The target is coenzyme PQQ synthesis protein D (PqqD) from Cecembia lonarensis.

Target sequence: MHKSIQKETMKVKAESVYRVQEERILFTELGDEGVIYDMGKNDYFSLNETYCSIFLKIRKGLGMAGIVQELVEEYAVDQATCEKEVRDVIQELMKRGFIHEVVA

Starting binder sequence: EDFRSAGMIEGNNEELQIIIVAIGFLEKIIKNGPPEFSEELENILEVLKKKFKRKIKKEEEEEQ

Folding the sequences together gives this model.
Amino acid sequence: MHKSIQKETMKVKAESVYRVQEERILFTELGDEGVIYDMGKNDYFSLNETYCSIFLKIRKGLGMAGIVQELVEEYAVDQATCEKEVRDVIQELMKRGFIHEVVA
Amino acid sequence: EDFRSAGMIEGNNEELQIIIVAIGFLEKIIKNGPPEFSEELENILEVLKKKFKRKIKKEEEEEQ
Repeated sequence: MHKSIQKETMKVKAESVYRVQEERILFTELGDEGVIYDMGKNDYFSLNETYCSIFLKIRKGLGMAGIVQELVEEYAVDQATCEKEVRDVIQELMKRGFIHEVVA
Repeated sequence: EDFRSAGMIEGNNEELQIIIVAIGFLEKIIKNGPPEFSEELENILEVLKKKFKRKIKKEEEEEQ
């Protein structure tokens, strides 16, 4: 069976820290939900409560491990489910260029 | 049990694009500007956010 070799530039590690691309996007809270506006593409993105909560924790400087820890404490959710959701959100935000990894 | 999957929905309605840009810049003016106008600007911001939230939720329901 063949496999395509692709560069995966968006690996998410537990200790990584991220920063919002503030020159690219605007973000606003709408209650417990949020909206990202992409100034480069003139598109906006509605974020449900879970997505918005993860985004806010990224913005305050938490890495994946810290985000997962806070969410597990705030919700009745198992560690593995939470890790998958957080990883998926971070990967999507990085893919769209809304956040970037900070190299320590 | 209340941990819902994280969701993001893309939109491209021009009217809503204008409103979200206005909200975003108004928030920056409040954060970085002189404090003597903050209460008035925050009130305007809350009105805009409520109107935007109603419009975007209505549009999202119609597209489902």

All structures and effects on binding described here are computed by a prediction model, not measured in a laboratory.

## Design 1: E10P and Q17E

The binder's strand residue Glu10 lies against target Phe45, near the like-charged Asp43. Gln17, in its first helix, contacts target Tyr37, Asn42 and Tyr44 and hydrogen-bonds to the Asn42 backbone. Predicted binding is weaker with E10P and Q17E, so the starting binder remains the working design, the best so far and the basis for further substitutions. Glu17 loses Asn42, probably because a carboxylate cannot donate the hydrogen bond. Pro10 keeps Phe45, but proline generally suits strands poorly.

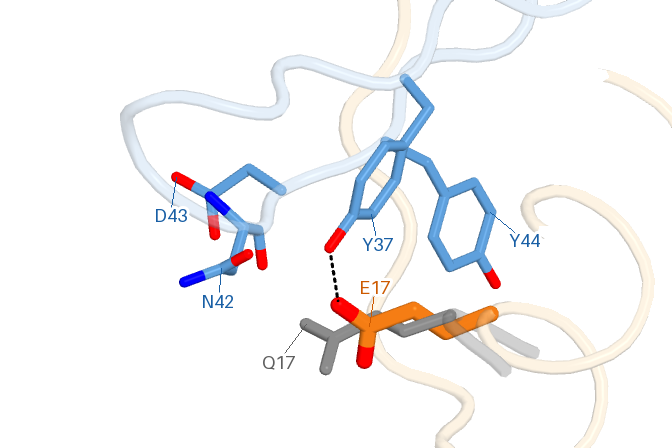
Q17E with target Tyr37, Asn42, Asp43 and Tyr44, showing the old side chain in gray, the new one in orange and target residues in blue. In every panel, a dashed line is a polar contact in that particular model; the text goes by what most predictions agree on, which may be fewer bonds.

## Design 2: A6G and E60D

Binder loop residue Ala6 rests on target Thr50 and Tyr51, and its backbone bonds to Glu85. Glu60, in the second helix, hydrogen-bonds to target Ser46. The pair is expected to hurt binding and is dropped. Neither new residue holds a steady contact, and the loop loses backbone bonds to target Asn48. Glycine may loosen the loop, while aspartate may be too short to reach Ser46.

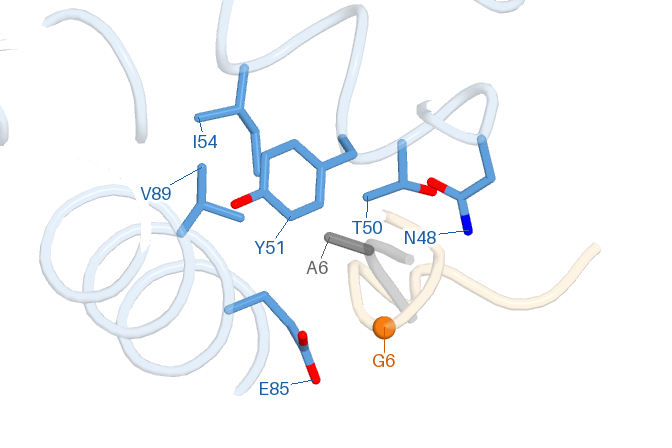
A6G with target Asn48, Thr50, Tyr51, Ile54, Glu85 and Val89.

## Design 3: E10K and E27Y

These substitutions replace binder Glu10, near target Asp43 and Phe45, and Glu27, a first-helix residue hydrogen-bonded to target Thr28. Computed binding goes down sharply, and neither is kept. Lys10 forms a salt bridge with Asp43, but Tyr27 lies against target Leu26 and Met39, and both it and binder Lys49 lack the earlier bonds to Thr28. Losing those bonds may outweigh the improved charge pairing.

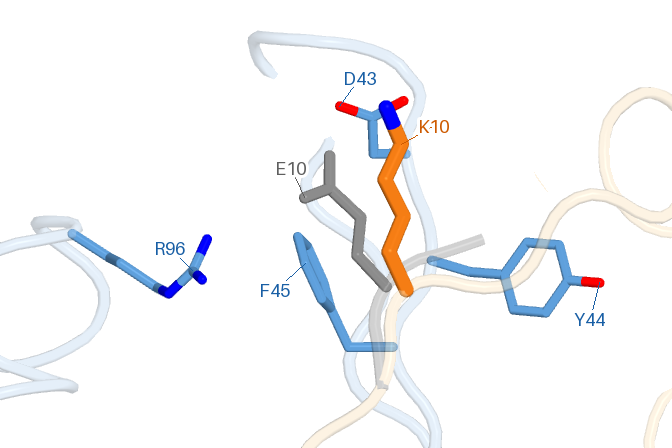
E10K with target Asp43, Tyr44, Phe45 and Arg96.

## Design 4: N13D and L16V

Binder Asn13, in the loop after the strand, and Leu16, in the first helix, both touch target Tyr44, and Asn13 adds a backbone hydrogen bond. By the model, this design is less likely to bind, so it is set aside. Both new residues still reach Tyr44, but the bond disappears, as do contacts from binder Ile20, Phe52 and Ile56. Valine, smaller and less suited to helices, may disturb the surrounding packing.

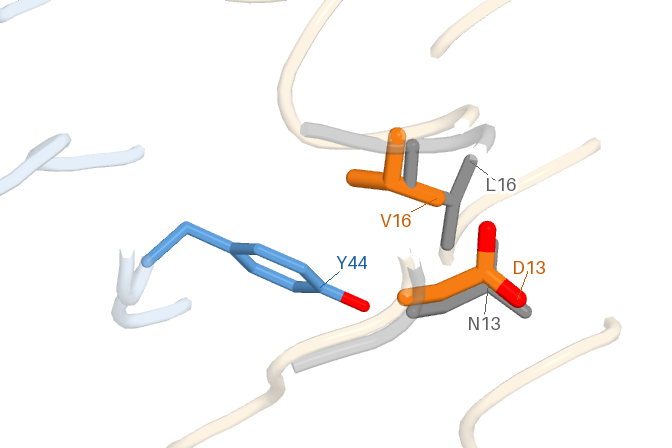
N13D and L16V with target Tyr44.

## Design 5: E1S and I56V

The binder's N-terminal Glu1 only grazes target Ala76, while Ile56 in the second helix sits against target Tyr44. Predicted binding is stronger, and this becomes the working design. Ser1 lightly touches target Tyr75, and Val56 only brushes Tyr44 and Ser46. These contacts do not explain the gain, although removing a negative charge near an acidic part of the target could contribute.

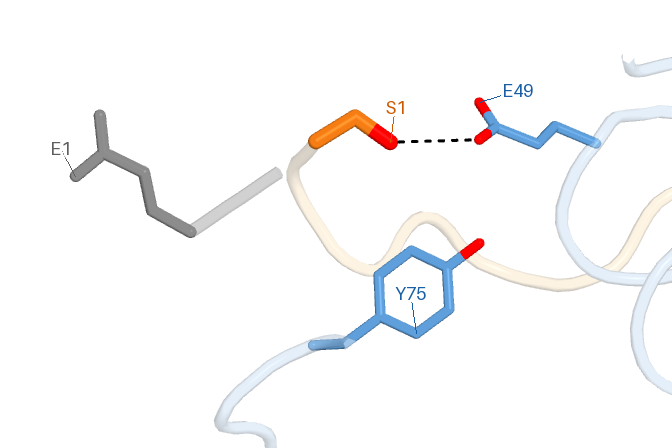
E1S with target Glu49 and Tyr75, the old binder laid onto the new pose.

## Design 6: N13H and E60S

Binder Asn13 contacts and hydrogen-bonds to target Tyr44, and Glu60 bonds to target Ser46. Replacing them lowers computed binding, and the working design stands. His13 hardly reaches Tyr44, Ser60 has no steady partner, and binder Lys57 loses its salt bridge with target Glu33. Like aspartate, serine is probably too short at position 60.

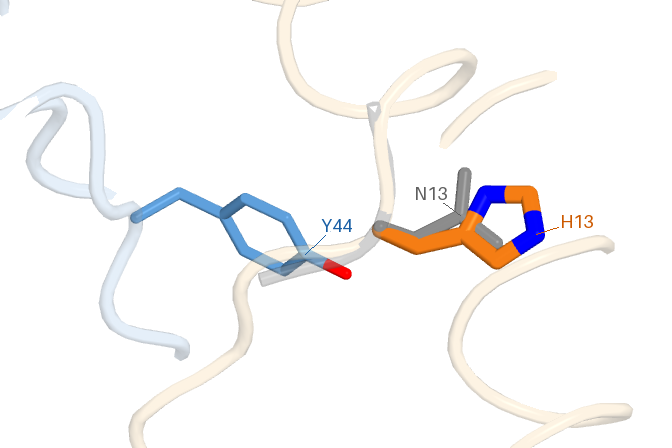
N13H with target Tyr44.

## Design 7: R4K, M8F and I23N

Binder loop residue Arg4 forms a salt bridge with target Glu49 and a backbone bond to Thr50. Strand residue Met8 lies among target Phe45, Leu47, Tyr51 and Arg96, and helical Ile23 touches target Thr28. Predicted binding is much weaker, and all three substitutions are discarded. Phe8 additionally reaches target Glu92 and Phe98, but Lys4 lacks the salt bridge, and binder Lys49 and Lys57 lose polar contacts. Asn23 still touches Thr28. A rigid ring may fit less well than flexible methionine, though its effect is not isolated.

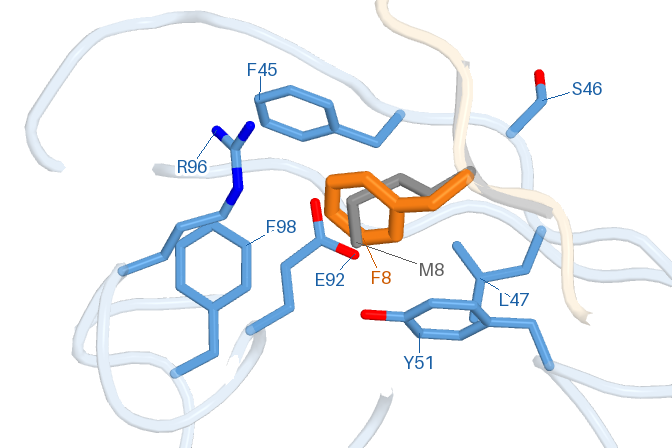
M8F with target Phe45, Ser46, Leu47, Tyr51, Glu92, Arg96 and Phe98.

## Design 8: D2I and I9T

Binder loop residue Asp2 skims target Tyr75, and strand residue Ile9 pairs backbone to backbone with target Ser46. The model expects these substitutions to hurt, so they are not retained. Both interactions survive, leaving the result unexplained by contacts. Polar threonine may support the binder's own packing less well than isoleucine.

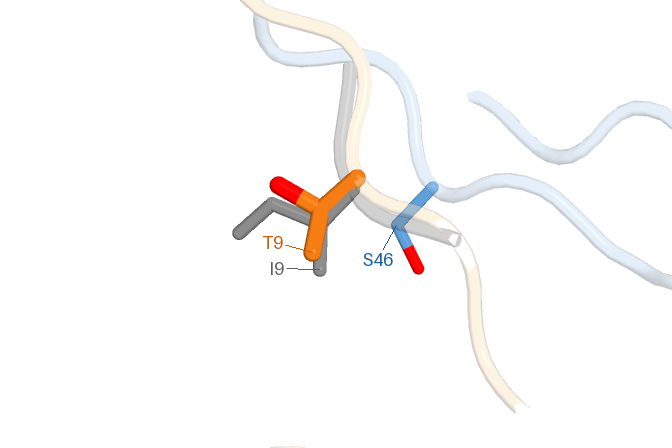
I9T with target Ser46.

## Design 9: F3I and E10D

In the binder's N-terminal loop, Phe3 nestles among target Thr50, Tyr75, Val77, Cys82 and Glu85, while Glu10 lies on target Phe45. Computed binding falls steeply, leaving the working design unchanged. Ile3 no longer reaches Cys82 or Glu85, suggesting that it underfills the site. Asp10 gains a salt bridge with target Arg96, which apparently does not compensate.

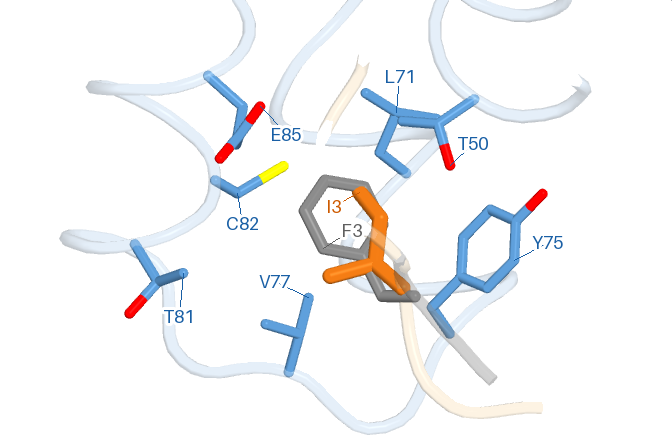
F3I with target Thr50, Leu71, Tyr75, Val77, Thr81, Cys82 and Glu85.

## Design 10: A6P and V56L

Binder Ala6 contacts target Thr50, Tyr51 and Glu85, whereas Val56 just brushes target Tyr44 and Ser46. This design is less likely to bind, by the model, and is dropped. Pro6 only grazes target Asn48, and Leu56 remains peripheral. Binder Phe3 loses target Tyr75, and Arg4 and Ser5 lose backbone bonds, suggesting that proline displaces the loop in this sequence context.

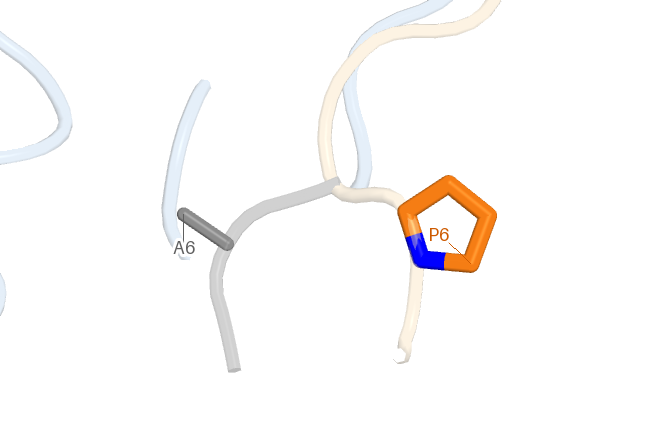
A6P, with the old binder laid onto the new pose and no target residue close enough to be drawn.

## Design 11: N12Q and K57R

Binder loop residue Asn12 lightly touches target Asp43 and Tyr44, and second-helix Lys57 forms a salt bridge with target Glu33. Predicted binding weakens, so neither substitution is adopted. Gln12 only skims Tyr44, and Arg57 finds no steady partner. The salt bridge seems to depend on side-chain geometry as well as charge.

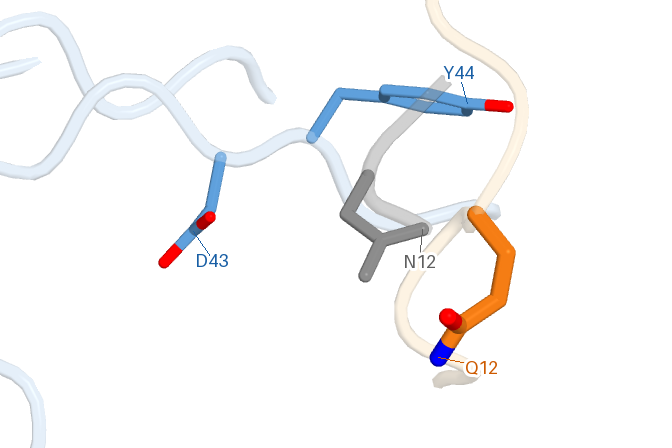
N12Q with target Asp43 and Tyr44.

## Design 12: Q17L and E59V

Binder Gln17 contacts target Tyr37 and Tyr44 and hydrogen-bonds to Asn42. Glu59, in the second helix, bonds to target Tyr44. Computed binding goes up, and both substitutions enter the working design. Leu17 lies against Tyr37, Asn42, Asp43 and Tyr44, while Val59 only grazes Tyr44 and binder Val56 now rests against it. Nonpolar packing around the tyrosines plausibly outweighs the lost hydrogen bonds, although neither substitution is tested alone.

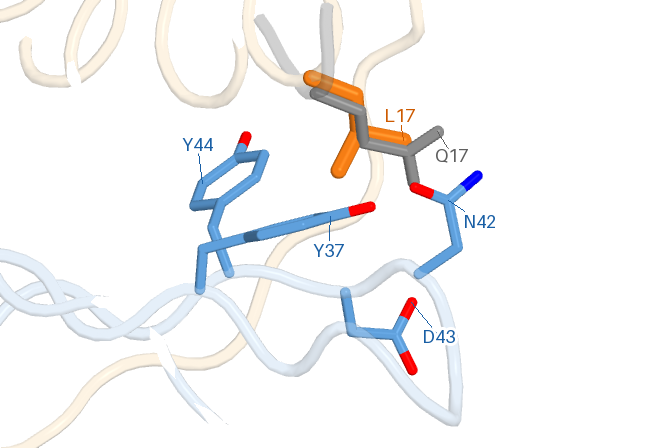
Q17L with target Tyr37, Asn42, Asp43 and Tyr44.

## Design 13: R4N, A6P and L17K

The backbone of binder Arg4 bonds to target Thr50, Ala6 touches target Thr50, Tyr51 and Glu85, and Leu17 covers the target's Tyr37 and Tyr44 patch. Together the substitutions are expected to hurt binding, and none is kept. Lys17 gains a salt bridge with target Asp43 and a bond to the Asn42 backbone. However, Asn4 and Pro6 largely disengage, and binder Phe3 loses target Thr50, Leu71 and Tyr75. The displaced loop is a likely cause.

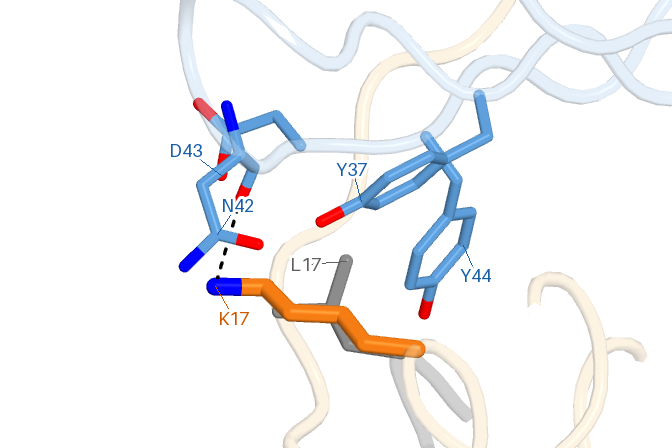
L17K with target Tyr37, Asn42, Asp43 and Tyr44.

## Design 14: A6P, G7V and G24L

Binder Ala6 sits against target Thr50 and Tyr51 and bonds to Glu85, and Gly7 makes backbone bonds with target Asn48. Gly24, in the first helix, scarcely touches target Leu26. By the model, this design is more likely to bind, and it becomes the working design.

Pro6 now settles among target Thr50, Tyr51, Ile54, Glu85 and Val89. Val7 keeps the backbone bonds and adds packing against Asn48, and Leu24 covers target Leu26, Thr28 and Tyr37. Because Pro6 disengages in both designs that pair it with Gly7, valine may help hold the loop in a shape that seats the ring. Leu24 also adds nonpolar surface and favors a helix, so the credit cannot be divided.

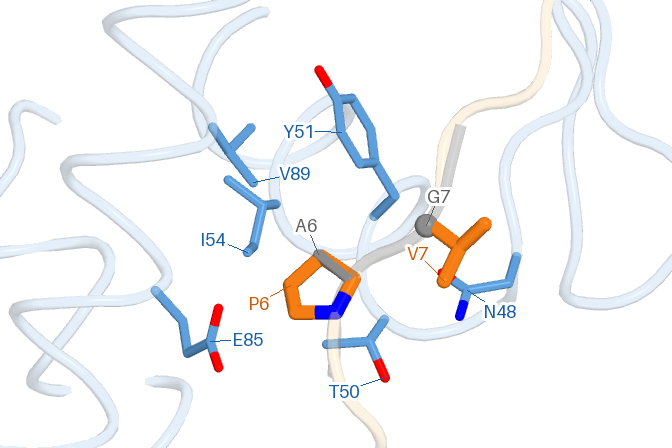
A6P and G7V with target Asn48, Thr50, Tyr51, Ile54, Glu85 and Val89.

## Design 15: G11S and L17K

Binder strand residue Gly11 pairs with the backbone of target Tyr44, and Leu17 contacts target Tyr37, Asn42, Asp43 and Tyr44. Predicted binding is weaker, and the working design is retained. Ser11 adds contact and a hydrogen bond with Tyr44, but binder Asn13 loses its bond there. Lys17 bonds to the Asn42 backbone while giving up Tyr37 and Asp43. Charge may suit this aromatic patch poorly, and serine may crowd it.

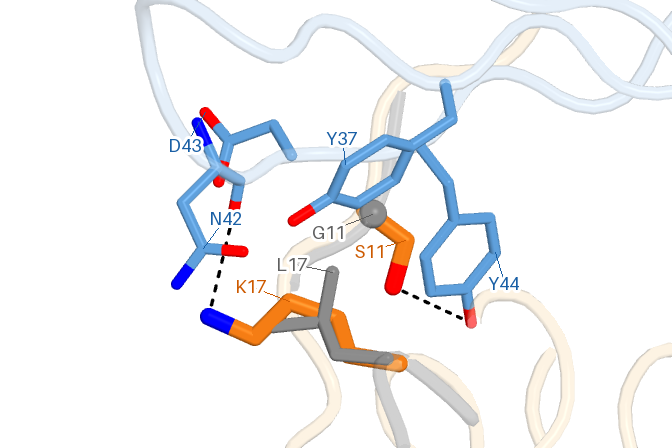
L17K and G11S with target Tyr37, Asn42, Asp43 and Tyr44.

## Design 16: S1N and K53F

Binder Ser1 now hydrogen-bonds to the backbones of target Glu74 and Ala76, and second-helix Lys53 lies against target Leu30. Computed binding is essentially unchanged, and the substitutions are not carried forward. Asn1 keeps the Ala76 bond and trades Glu74 for contact with Tyr75, while Phe53 touches Leu30 and Glu33. Both positions may be tolerant, or their effects may cancel.

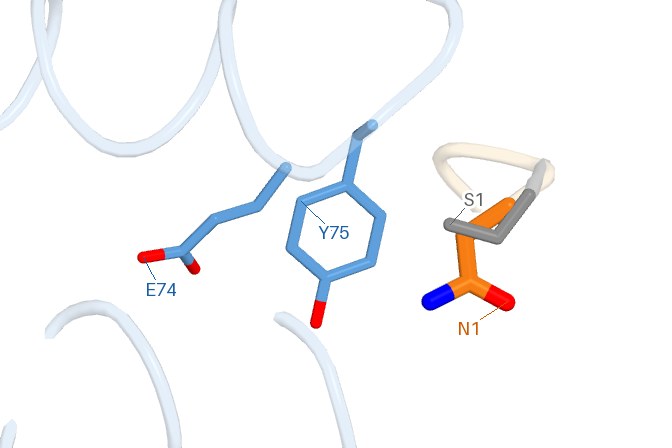
S1N with target Glu74 and Tyr75.

## Design 17: V7W and G11Y

Binder Val7 and Gly11 flank the short strand, making backbone bonds with target Asn48 and Tyr44, respectively. The model predicts far weaker binding, so both substitutions are dropped. The bonds persist and both rings reach target Ser46, but binder Asn13 loses packing against Tyr44 and Lys57 loses its salt bridge with target Glu33. The bulky rings may crowd the strand pairing despite their added contacts.

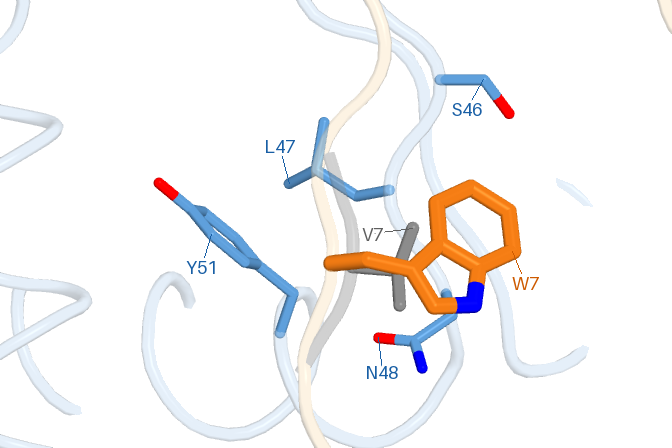
V7W with target Ser46, Leu47, Asn48 and Tyr51.

## Design 18: F3W, L17F and E27K

Binder Phe3 occupies the site formed by target Thr50, Leu71, Tyr75, Val77 and Glu85. Leu17 covers the target's tyrosine patch, and Glu27 bonds to target Thr28. These substitutions are expected to hurt substantially and are not kept. Trp3 adds target Cys82 and a bond to Glu85, and Lys27 still bonds to Thr28. Phe17 loses target Asp43, binder Asn13 and Leu16 lose packing against Tyr44, and Glu10 loses a salt bridge with target Arg96. Phenylalanine may push its neighbors away, though any of the substitutions could be responsible.

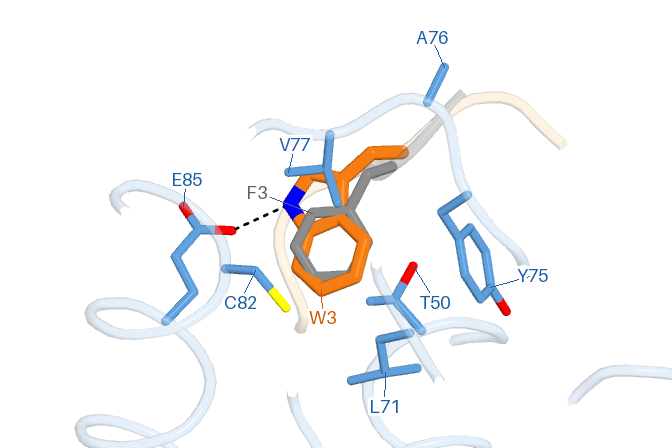
F3W with target Thr50, Leu71, Tyr75, Ala76, Val77, Cys82 and Glu85.

## The best design and the target's preferences

Design 14 is the best overall, carrying E1S, A6P, G7V, Q17L, G24L, I56V and E59V. Its predicted binding is far stronger than that of the starting binder, and its interface is modelled with confidence.

Final binder sequence: SDFRSPVMIEGNNEELLIIIVAILFLEKIIKNGPPEFSEELENILEVLKKKFKRKVKKVEEEEQ

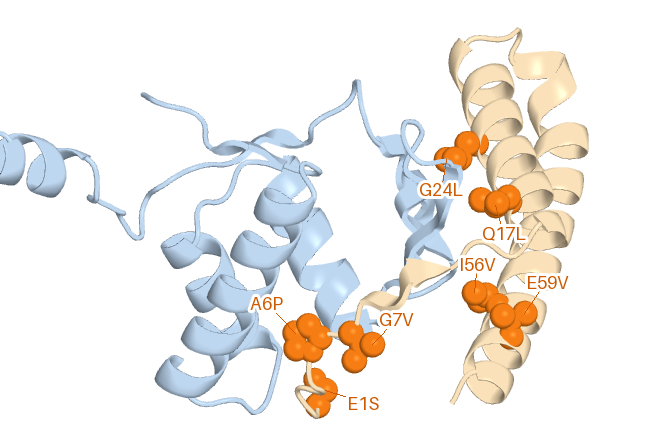
The whole final complex, with the target in pale blue, the binder in pale orange and side chains that differ from the start as orange spheres.

The predictions favor a binder whose residues 7, 9 and 11 pair backbone to backbone with target Asn48, Ser46 and Tyr44. Along this stretch they prefer valine at binder position 7, flexible methionine at 8 against target Phe45, Leu47 and Tyr51, isoleucine at 9, glutamate at 10 near target Arg96, and glycine at 11. In the preceding loop, they favor phenylalanine at 3 beside target Tyr75 and Val77, and proline at 6 against the target's helices, though proline seats only in the design that also carries Val7 and Leu24.

On the binder's helices, aliphatic Leu16, Leu17, Ile20 and Leu24 suit the target surface formed by Leu26, Val35, Tyr37 and Tyr44, with Phe52 alongside. Binder Glu27 and Lys49 supply hydrogen bonds to target Thr28, Lys57 pairs with target Glu33, and Glu60 reaches target Ser46.

Since substitutions are tested in groups, individual preferences remain inferences. The predictions argue against large rings at binder positions 7, 8, 11 and 17, charge at 17, shorter side chains at 3 and 60, and glycine at 6. They give little reward for a new salt bridge or extra contact when it comes at the cost of the existing fit.